Biochemist: The target is a nucleotide-binding protein from Nitrososphaerota.

Target sequence: MATREDFSRAAESGKVLAARCPKCSALHLAMTRFCPACGSRGLVAEEVEGRGTVATYTIITVAPEGFEGHTPYAWVVMAIDGTPLRVSGFMAGVASPADLPVGTRVRVAGHDERGVLIERS

Starting minibinder: SRERRRRILEEIIREFARGLKETQPSDPEDVEIAAEEFIEWLADIYGLDEEEYEFAMRLWRRLMQ

In silico complex, binder last:
Amino acid sequence: MATREDFSRAAESGKVLAARCPKCSALHLAMTRFCPACGSRGLVAEEVEGRGTVATYTIITVAPEGFEGHTPYAWVVMAIDGTPLRVSGFMAGVASPADLPVGTRVRVAGHDERGVLIERS
Amino acid sequence: SRERRRRILEEIIREFARGLKETQPSDPEDVEIAAEEFIEWLADIYGLDEEEYEFAMRLWRRLMQ
């Protein structure tokens, strides 16, 4: 089973760590022991390219304590090209709804204390 | 305090929900993913207990109706 550290390492290389079911070939982000689609065991780690499009986002202007210095920024859900996968992360420099239309090309650019970092492609 | 943390959560979640409503129409499943993962992130940062997590989720759902 892949660890949180493994996921972070993939993100630092611009990739997303996934798990592929050897039986039904379904692809998942979750580090699960069993395939959610068919119940098979032995899921195989697979890195996919962290490129895709904005599926949805919101702009964070009121942040938790300790994270105010980054505001404004976006919480982004990106759809990963060629897969059914979604990855959530943070994008700097987004101050208004017009700055990041749904469908904008984006990529995984790394990882920090908040989580996955996402940038425009 | 617990009361202070609830007020902070409410402010953050109201602004989060407002922002999502202003987003171009998007798949409701993606909106739900965004909210669930965001509230889980808040839970990790603040060390929310089960009651506080449920409060946040109930508030989110009410705001999006």

Structural biologist: Every structure and binding effect here is computed, not measured.

Biochemist: What does Q24G/D49S do to the binder?

Structural biologist: The predicted effect is neutral, so the starting design remains the current lead. Neither loop residue has a steady contact beforehand, and afterwards G24 only grazes target V102.

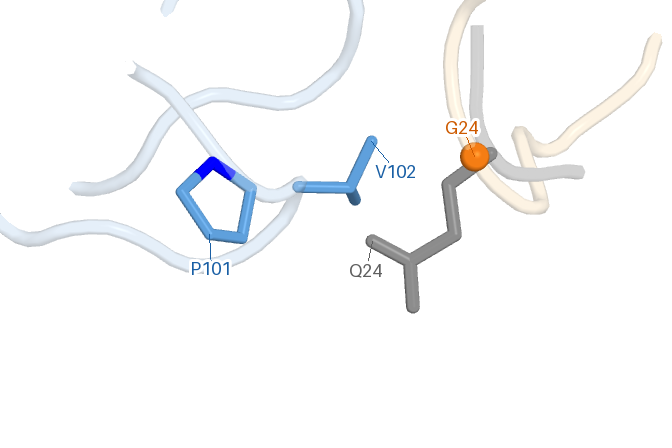
Q24G near target P101 and V102, with the old side chain gray, the new orange and target residues blue. Only one of the repeated predictions is pictured each time, with dashes for its possible hydrogen bonds; the text goes by what most predictions agree on, which may be fewer bonds.

Biochemist: And R4Q/A34N?

Structural biologist: It comes out far behind in the prediction. Binder R4 normally forms a salt bridge with target E65, and A34 a backbone hydrogen bond to target W75. The mutant cannot be placed reliably, so lost charge and crowding are only guesses.

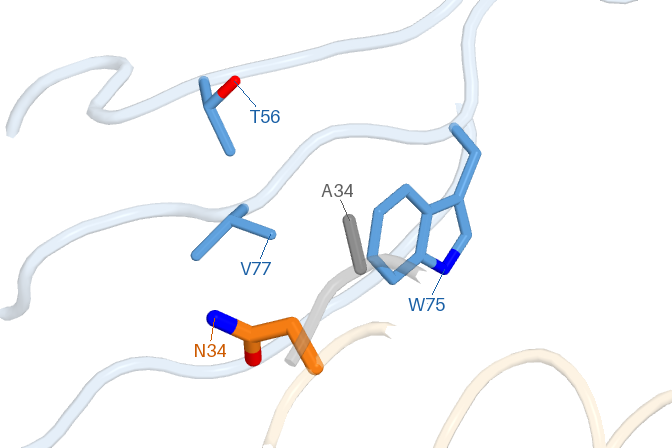
A34N with target T56, W75 and V77.

Biochemist: What about T23V/I45V?

Structural biologist: The predicted effect is positive, making this the current lead. In the loop, V23 still rests against target Y57 but lacks threonine's hydrogen bond to that backbone. In the second helix, the smaller V45 keeps target F67 and lets go of P64. Binder E15 also gains hydrogen bonds to target T61. Neither change can be credited alone.

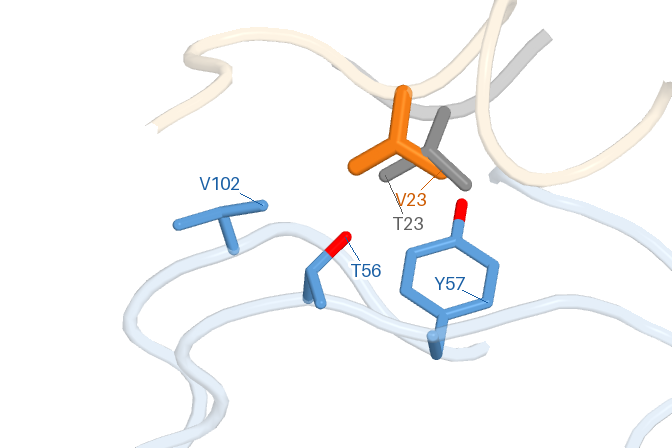
T23V with target T56, Y57 and V102.

Biochemist: How does E15F/F38M fare?

Structural biologist: The predicted effect is strongly negative. Phenylalanine cannot replace E15's hydrogen bonds to target T61 and V62, and merely brushes that stretch. M38 still meets target W75, so the lost polar contacts are a plausible cause, though both changes may matter.

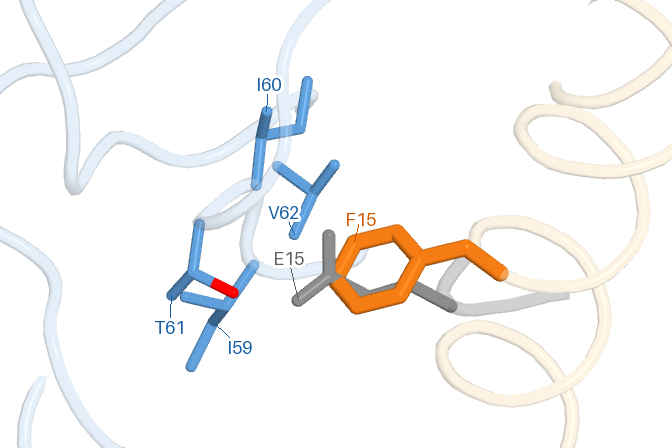
E15F with target I59, I60, T61 and V62.

Biochemist: And E37V alone?

Structural biologist: It falls behind in the prediction. Glutamate hydrogen-bonds to the side chain and backbone of target S88, whereas valine lies against target W75 instead. A short, nonpolar side chain seems poorly suited here.

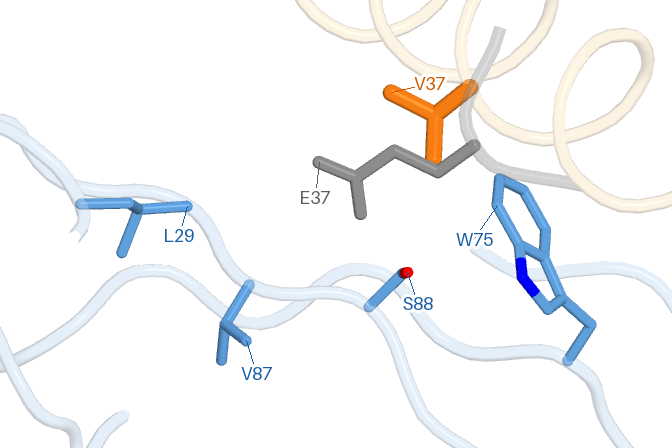
E37V with target L29, W75, V87 and S88.

Biochemist: What happens with Q24L/Y46H?

Structural biologist: The prediction is level, and the current lead stays. L24 drops a faint contact with target V102. H46 keeps target P64 and trades E65 for F67, suggesting that another ring can serve.

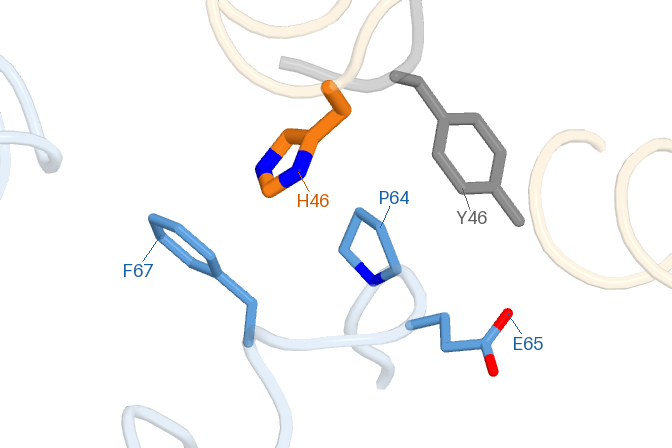
Y46H with target P64, E65 and F67.

Biochemist: How about E11K/L42V?

Structural biologist: Its predicted effect is negative. In the first helix, position 11 touches target V62 with either charge. V42 hardly reaches target P64, which leucine contacts well, so shortening may be the cost, though it isn't isolated.

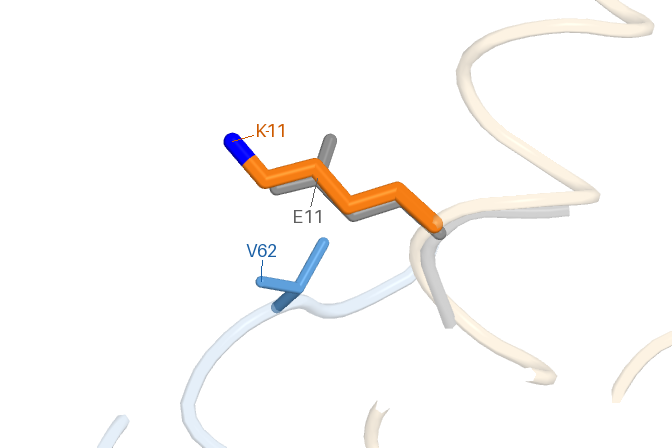
E11K with target V62.

Biochemist: And L20E?

Structural biologist: It comes out about even in the prediction and isn't kept. Leucine lies along target T56, Y57 and T58. Glutamate keeps only T58, adding a backbone hydrogen bond that may offset the lost packing.

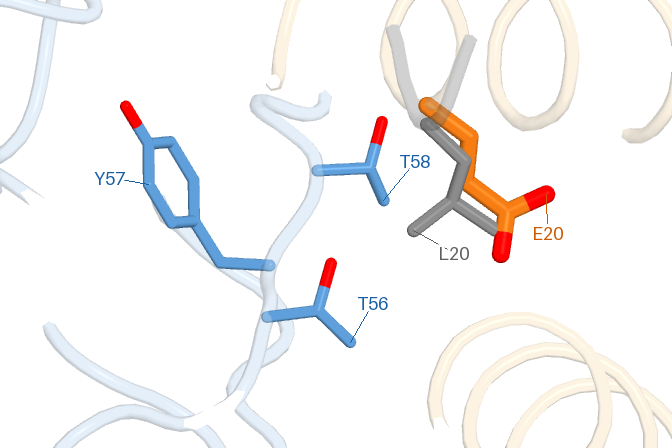
L20E with target T56, Y57 and T58.

Biochemist: What does E11P/F38A do?

Structural biologist: This mutant lands far behind in the prediction. P11 loses target V62, and proline may distort the helix. A38 still touches target W75 but offers much less surface than a ring. Either could be responsible.

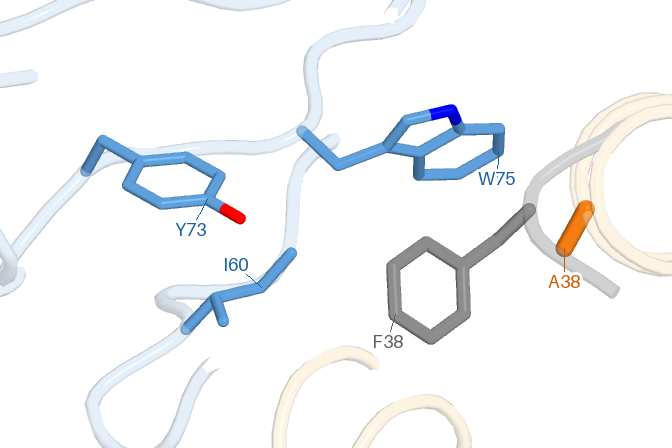
F38A with target I60, Y73 and W75.

Biochemist: And E37L/F38I?

Structural biologist: The predicted effect is negative. L37 contacts target W75, V77 and S88 but cannot hydrogen-bond as glutamate does, while I38 meets W75 without a ring. The added nonpolar contact apparently doesn't compensate.

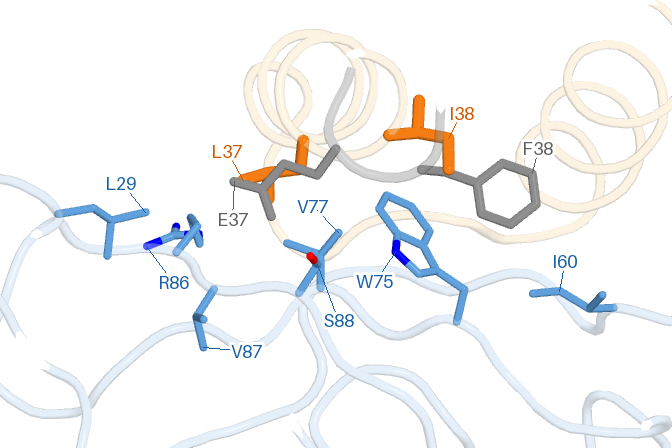
E37L/F38I with target L29, I60, W75, V77, R86, V87 and S88.

Biochemist: Where does E11Y/L20N come out?

Structural biologist: Behind, in the prediction. Y11 retains target V62, while N20 exchanges leucine's packing for a hydrogen bond to target T58. Since glutamate is tolerated at 20, polarity alone is an unlikely explanation. Binder E15 also loses its bond to the target T61 backbone.

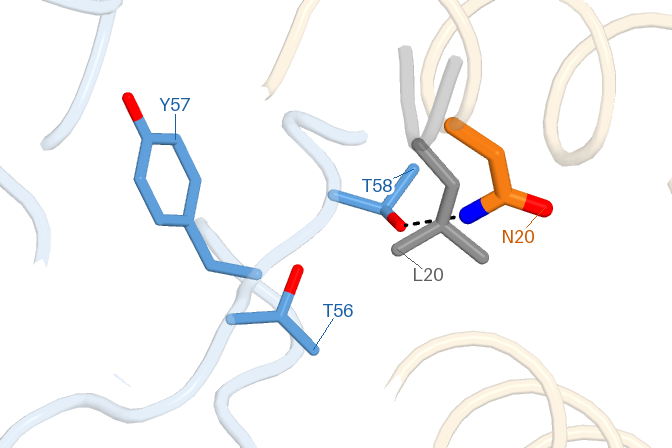
L20N with target T56, Y57 and T58.

Biochemist: What about Y46R?

Structural biologist: The predicted effect is negative. Arginine touches target P64 and E65 just as tyrosine does, with no salt bridge appearing. The contacts don't explain the drop, though a ring may sit better against proline.

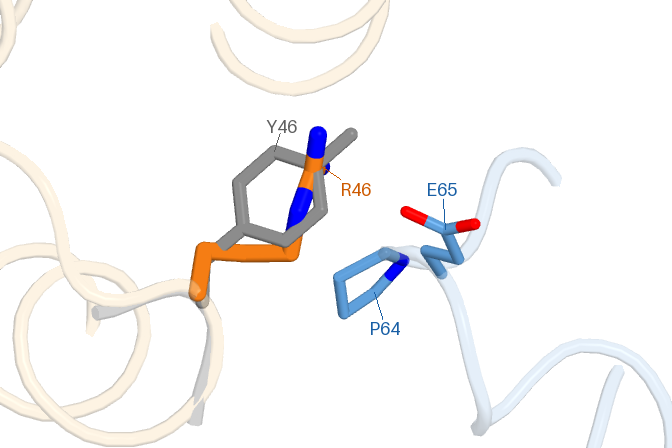
Y46R with target P64 and E65.

Biochemist: And F16V/G19Y?

Structural biologist: It comes out behind in the prediction. V16 keeps target T58 and I60 but loses W75 and the backbone hydrogen bond to T58. Y19 settles against target T58 and I59, where glycine makes little contact. Losing the ring at 16 may outweigh that, or the added bulk may itself hurt.

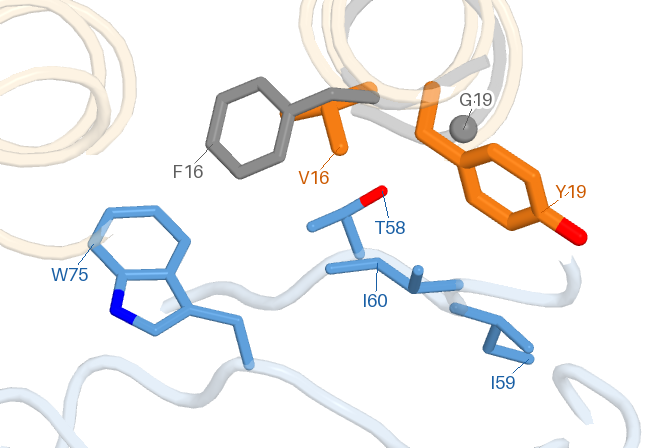
F16V/G19Y with target T58, I59, I60 and W75.

Biochemist: How does E15D do?

Structural biologist: It comes out ahead in the prediction and becomes the current lead. Aspartate preserves the hydrogen bonds to target T61's side chain and the T61 and V62 backbone. Binder R18 now bonds to the target I59 backbone, and the backbone of binder L20 to target T58. The shorter carboxylate may let the first helix seat more closely.

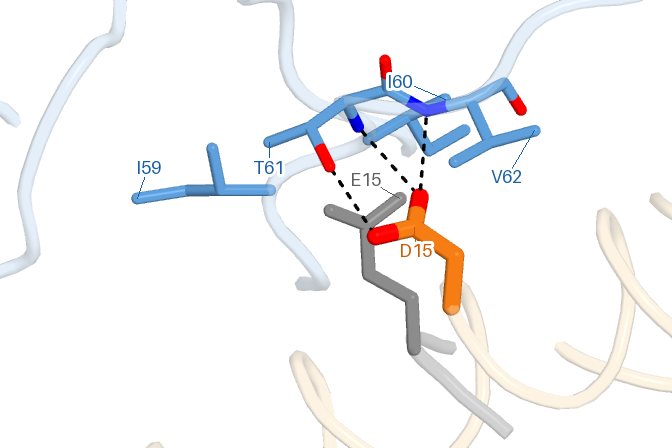
E15D with target I59, I60, T61 and V62.

Biochemist: And E37R/F38Y?

Structural biologist: The predicted effect is positive, so both changes join the current lead. R37 gives up the hydrogen bonds to target S88 but lies against it and W75, so those bonds appear dispensable. Y38 retains target I60 and W75, and its hydroxyl allows a hydrogen bond to target Y73. Their separate shares are unknown.

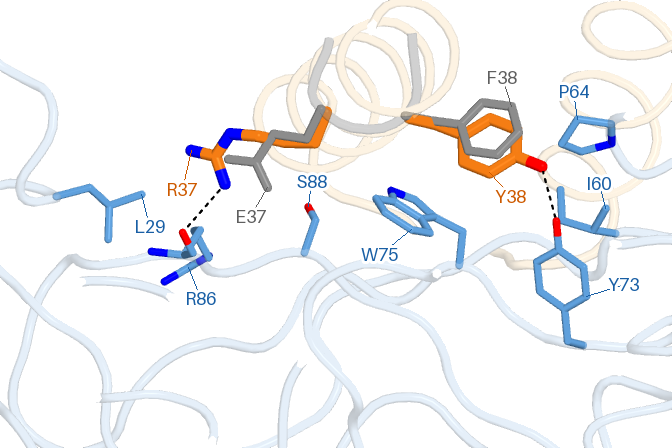
E37R/F38Y with target L29, I60, P64, Y73, W75, R86 and S88.

Biochemist: What does L42F do?

Structural biologist: It drops far behind in the prediction. Both side chains meet target P64, but binder Y38 loses its bond to target Y73, and binder W41 switches backbone partners from target E113 to R114. The larger ring probably displaces its neighbors.

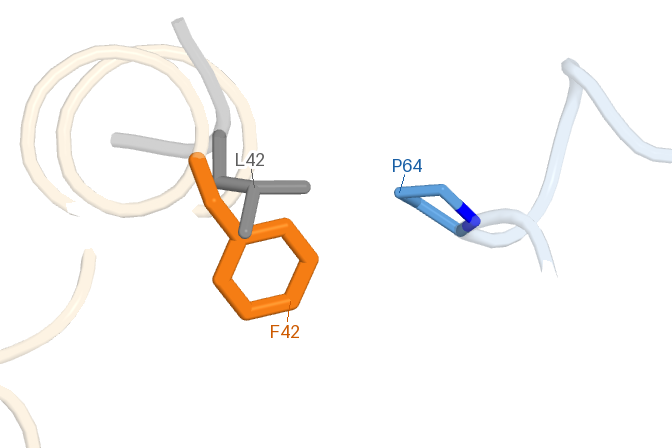
L42F with target P64.

Biochemist: How about S26M/Y38F?

Structural biologist: The predicted effect is negative. Each change removes a hydroxyl and its hydrogen bond, from binder S26 to target T56 and from binder Y38 to target Y73. F38 keeps its packing, while M26 finds no steady partner. Either loss could matter.

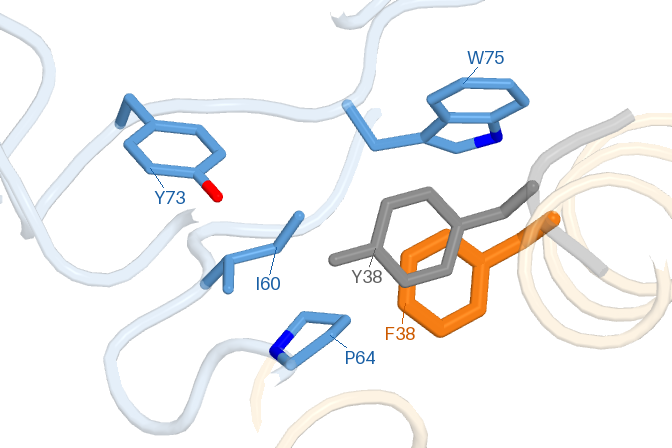
Y38F with target I60, P64, Y73 and W75.

Biochemist: And D15Q?

Structural biologist: The prediction puts it far behind. Glutamine bonds to the backbone of target I59 and T61, but loses aspartate's bonds to the V62 backbone and T61 side chain. A short, charged acceptor seems a better match for these donors than a longer, neutral amide.

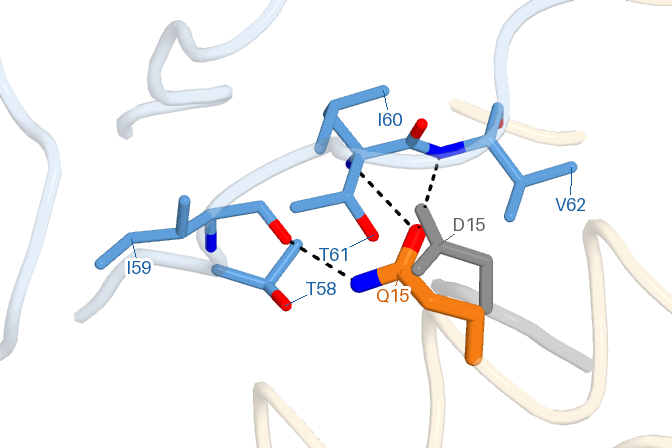
D15Q with target T58, I59, I60, T61 and V62.

Biochemist: What about D44S/Y46F?

Structural biologist: The predicted effect is neutral, and the current lead stands. S44 loses a salt bridge with the target's R4. F46 stays against target P64 without tyrosine's bond to the E65 backbone. Neither polar contact looks essential.

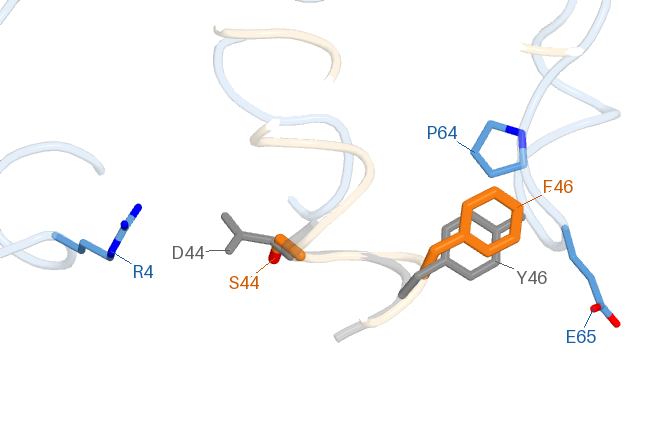
D44S/Y46F with target R4, P64 and E65.

Biochemist: Which design is best overall?

Structural biologist: The one carrying E15D/T23V/E37R/F38Y/I45V, which comes out far ahead of the start in the prediction, with a confidently modelled interface.

Final sequence: SRERRRRILEEIIRDFARGLKEVQPSDPEDVEIAAERYIEWLADVYGLDEEEYEFAMRLWRRLMQ

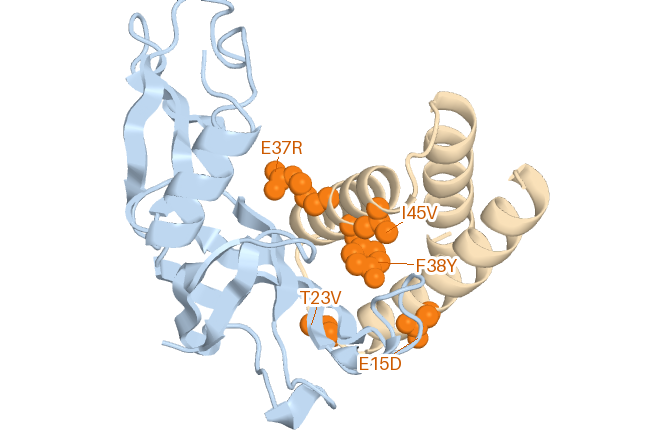
The final complex, with the target pale blue, the binder pale orange and side chains differing from the start as orange spheres.

Biochemist: So what does this target want from a binder?

Structural biologist: The predictions favor a short carboxylate at binder position 15, facing target T61 and V62, and aromatic binder residues F16, Y38 and W41 around target W75, with Y38 also bonding to target Y73. W41 is never varied, so its role rests on contacts alone. Binder position 37 seems to suit a long, polar side chain beside target S88. Against target P64, leucine is favored at 42 and a ring at 46. Valines at 23 and 45, favored as a pair, meet target Y57 and F67.

The clearest changes to avoid are glutamine at 15, valine at 37, phenylalanine at 42 and arginine at 46. Paired changes also caution against shrinking 16, 38 or 42, putting proline in the first helix, or disturbing binder R4 and A34. Binder positions 24, 44 and 49 look more forgiving.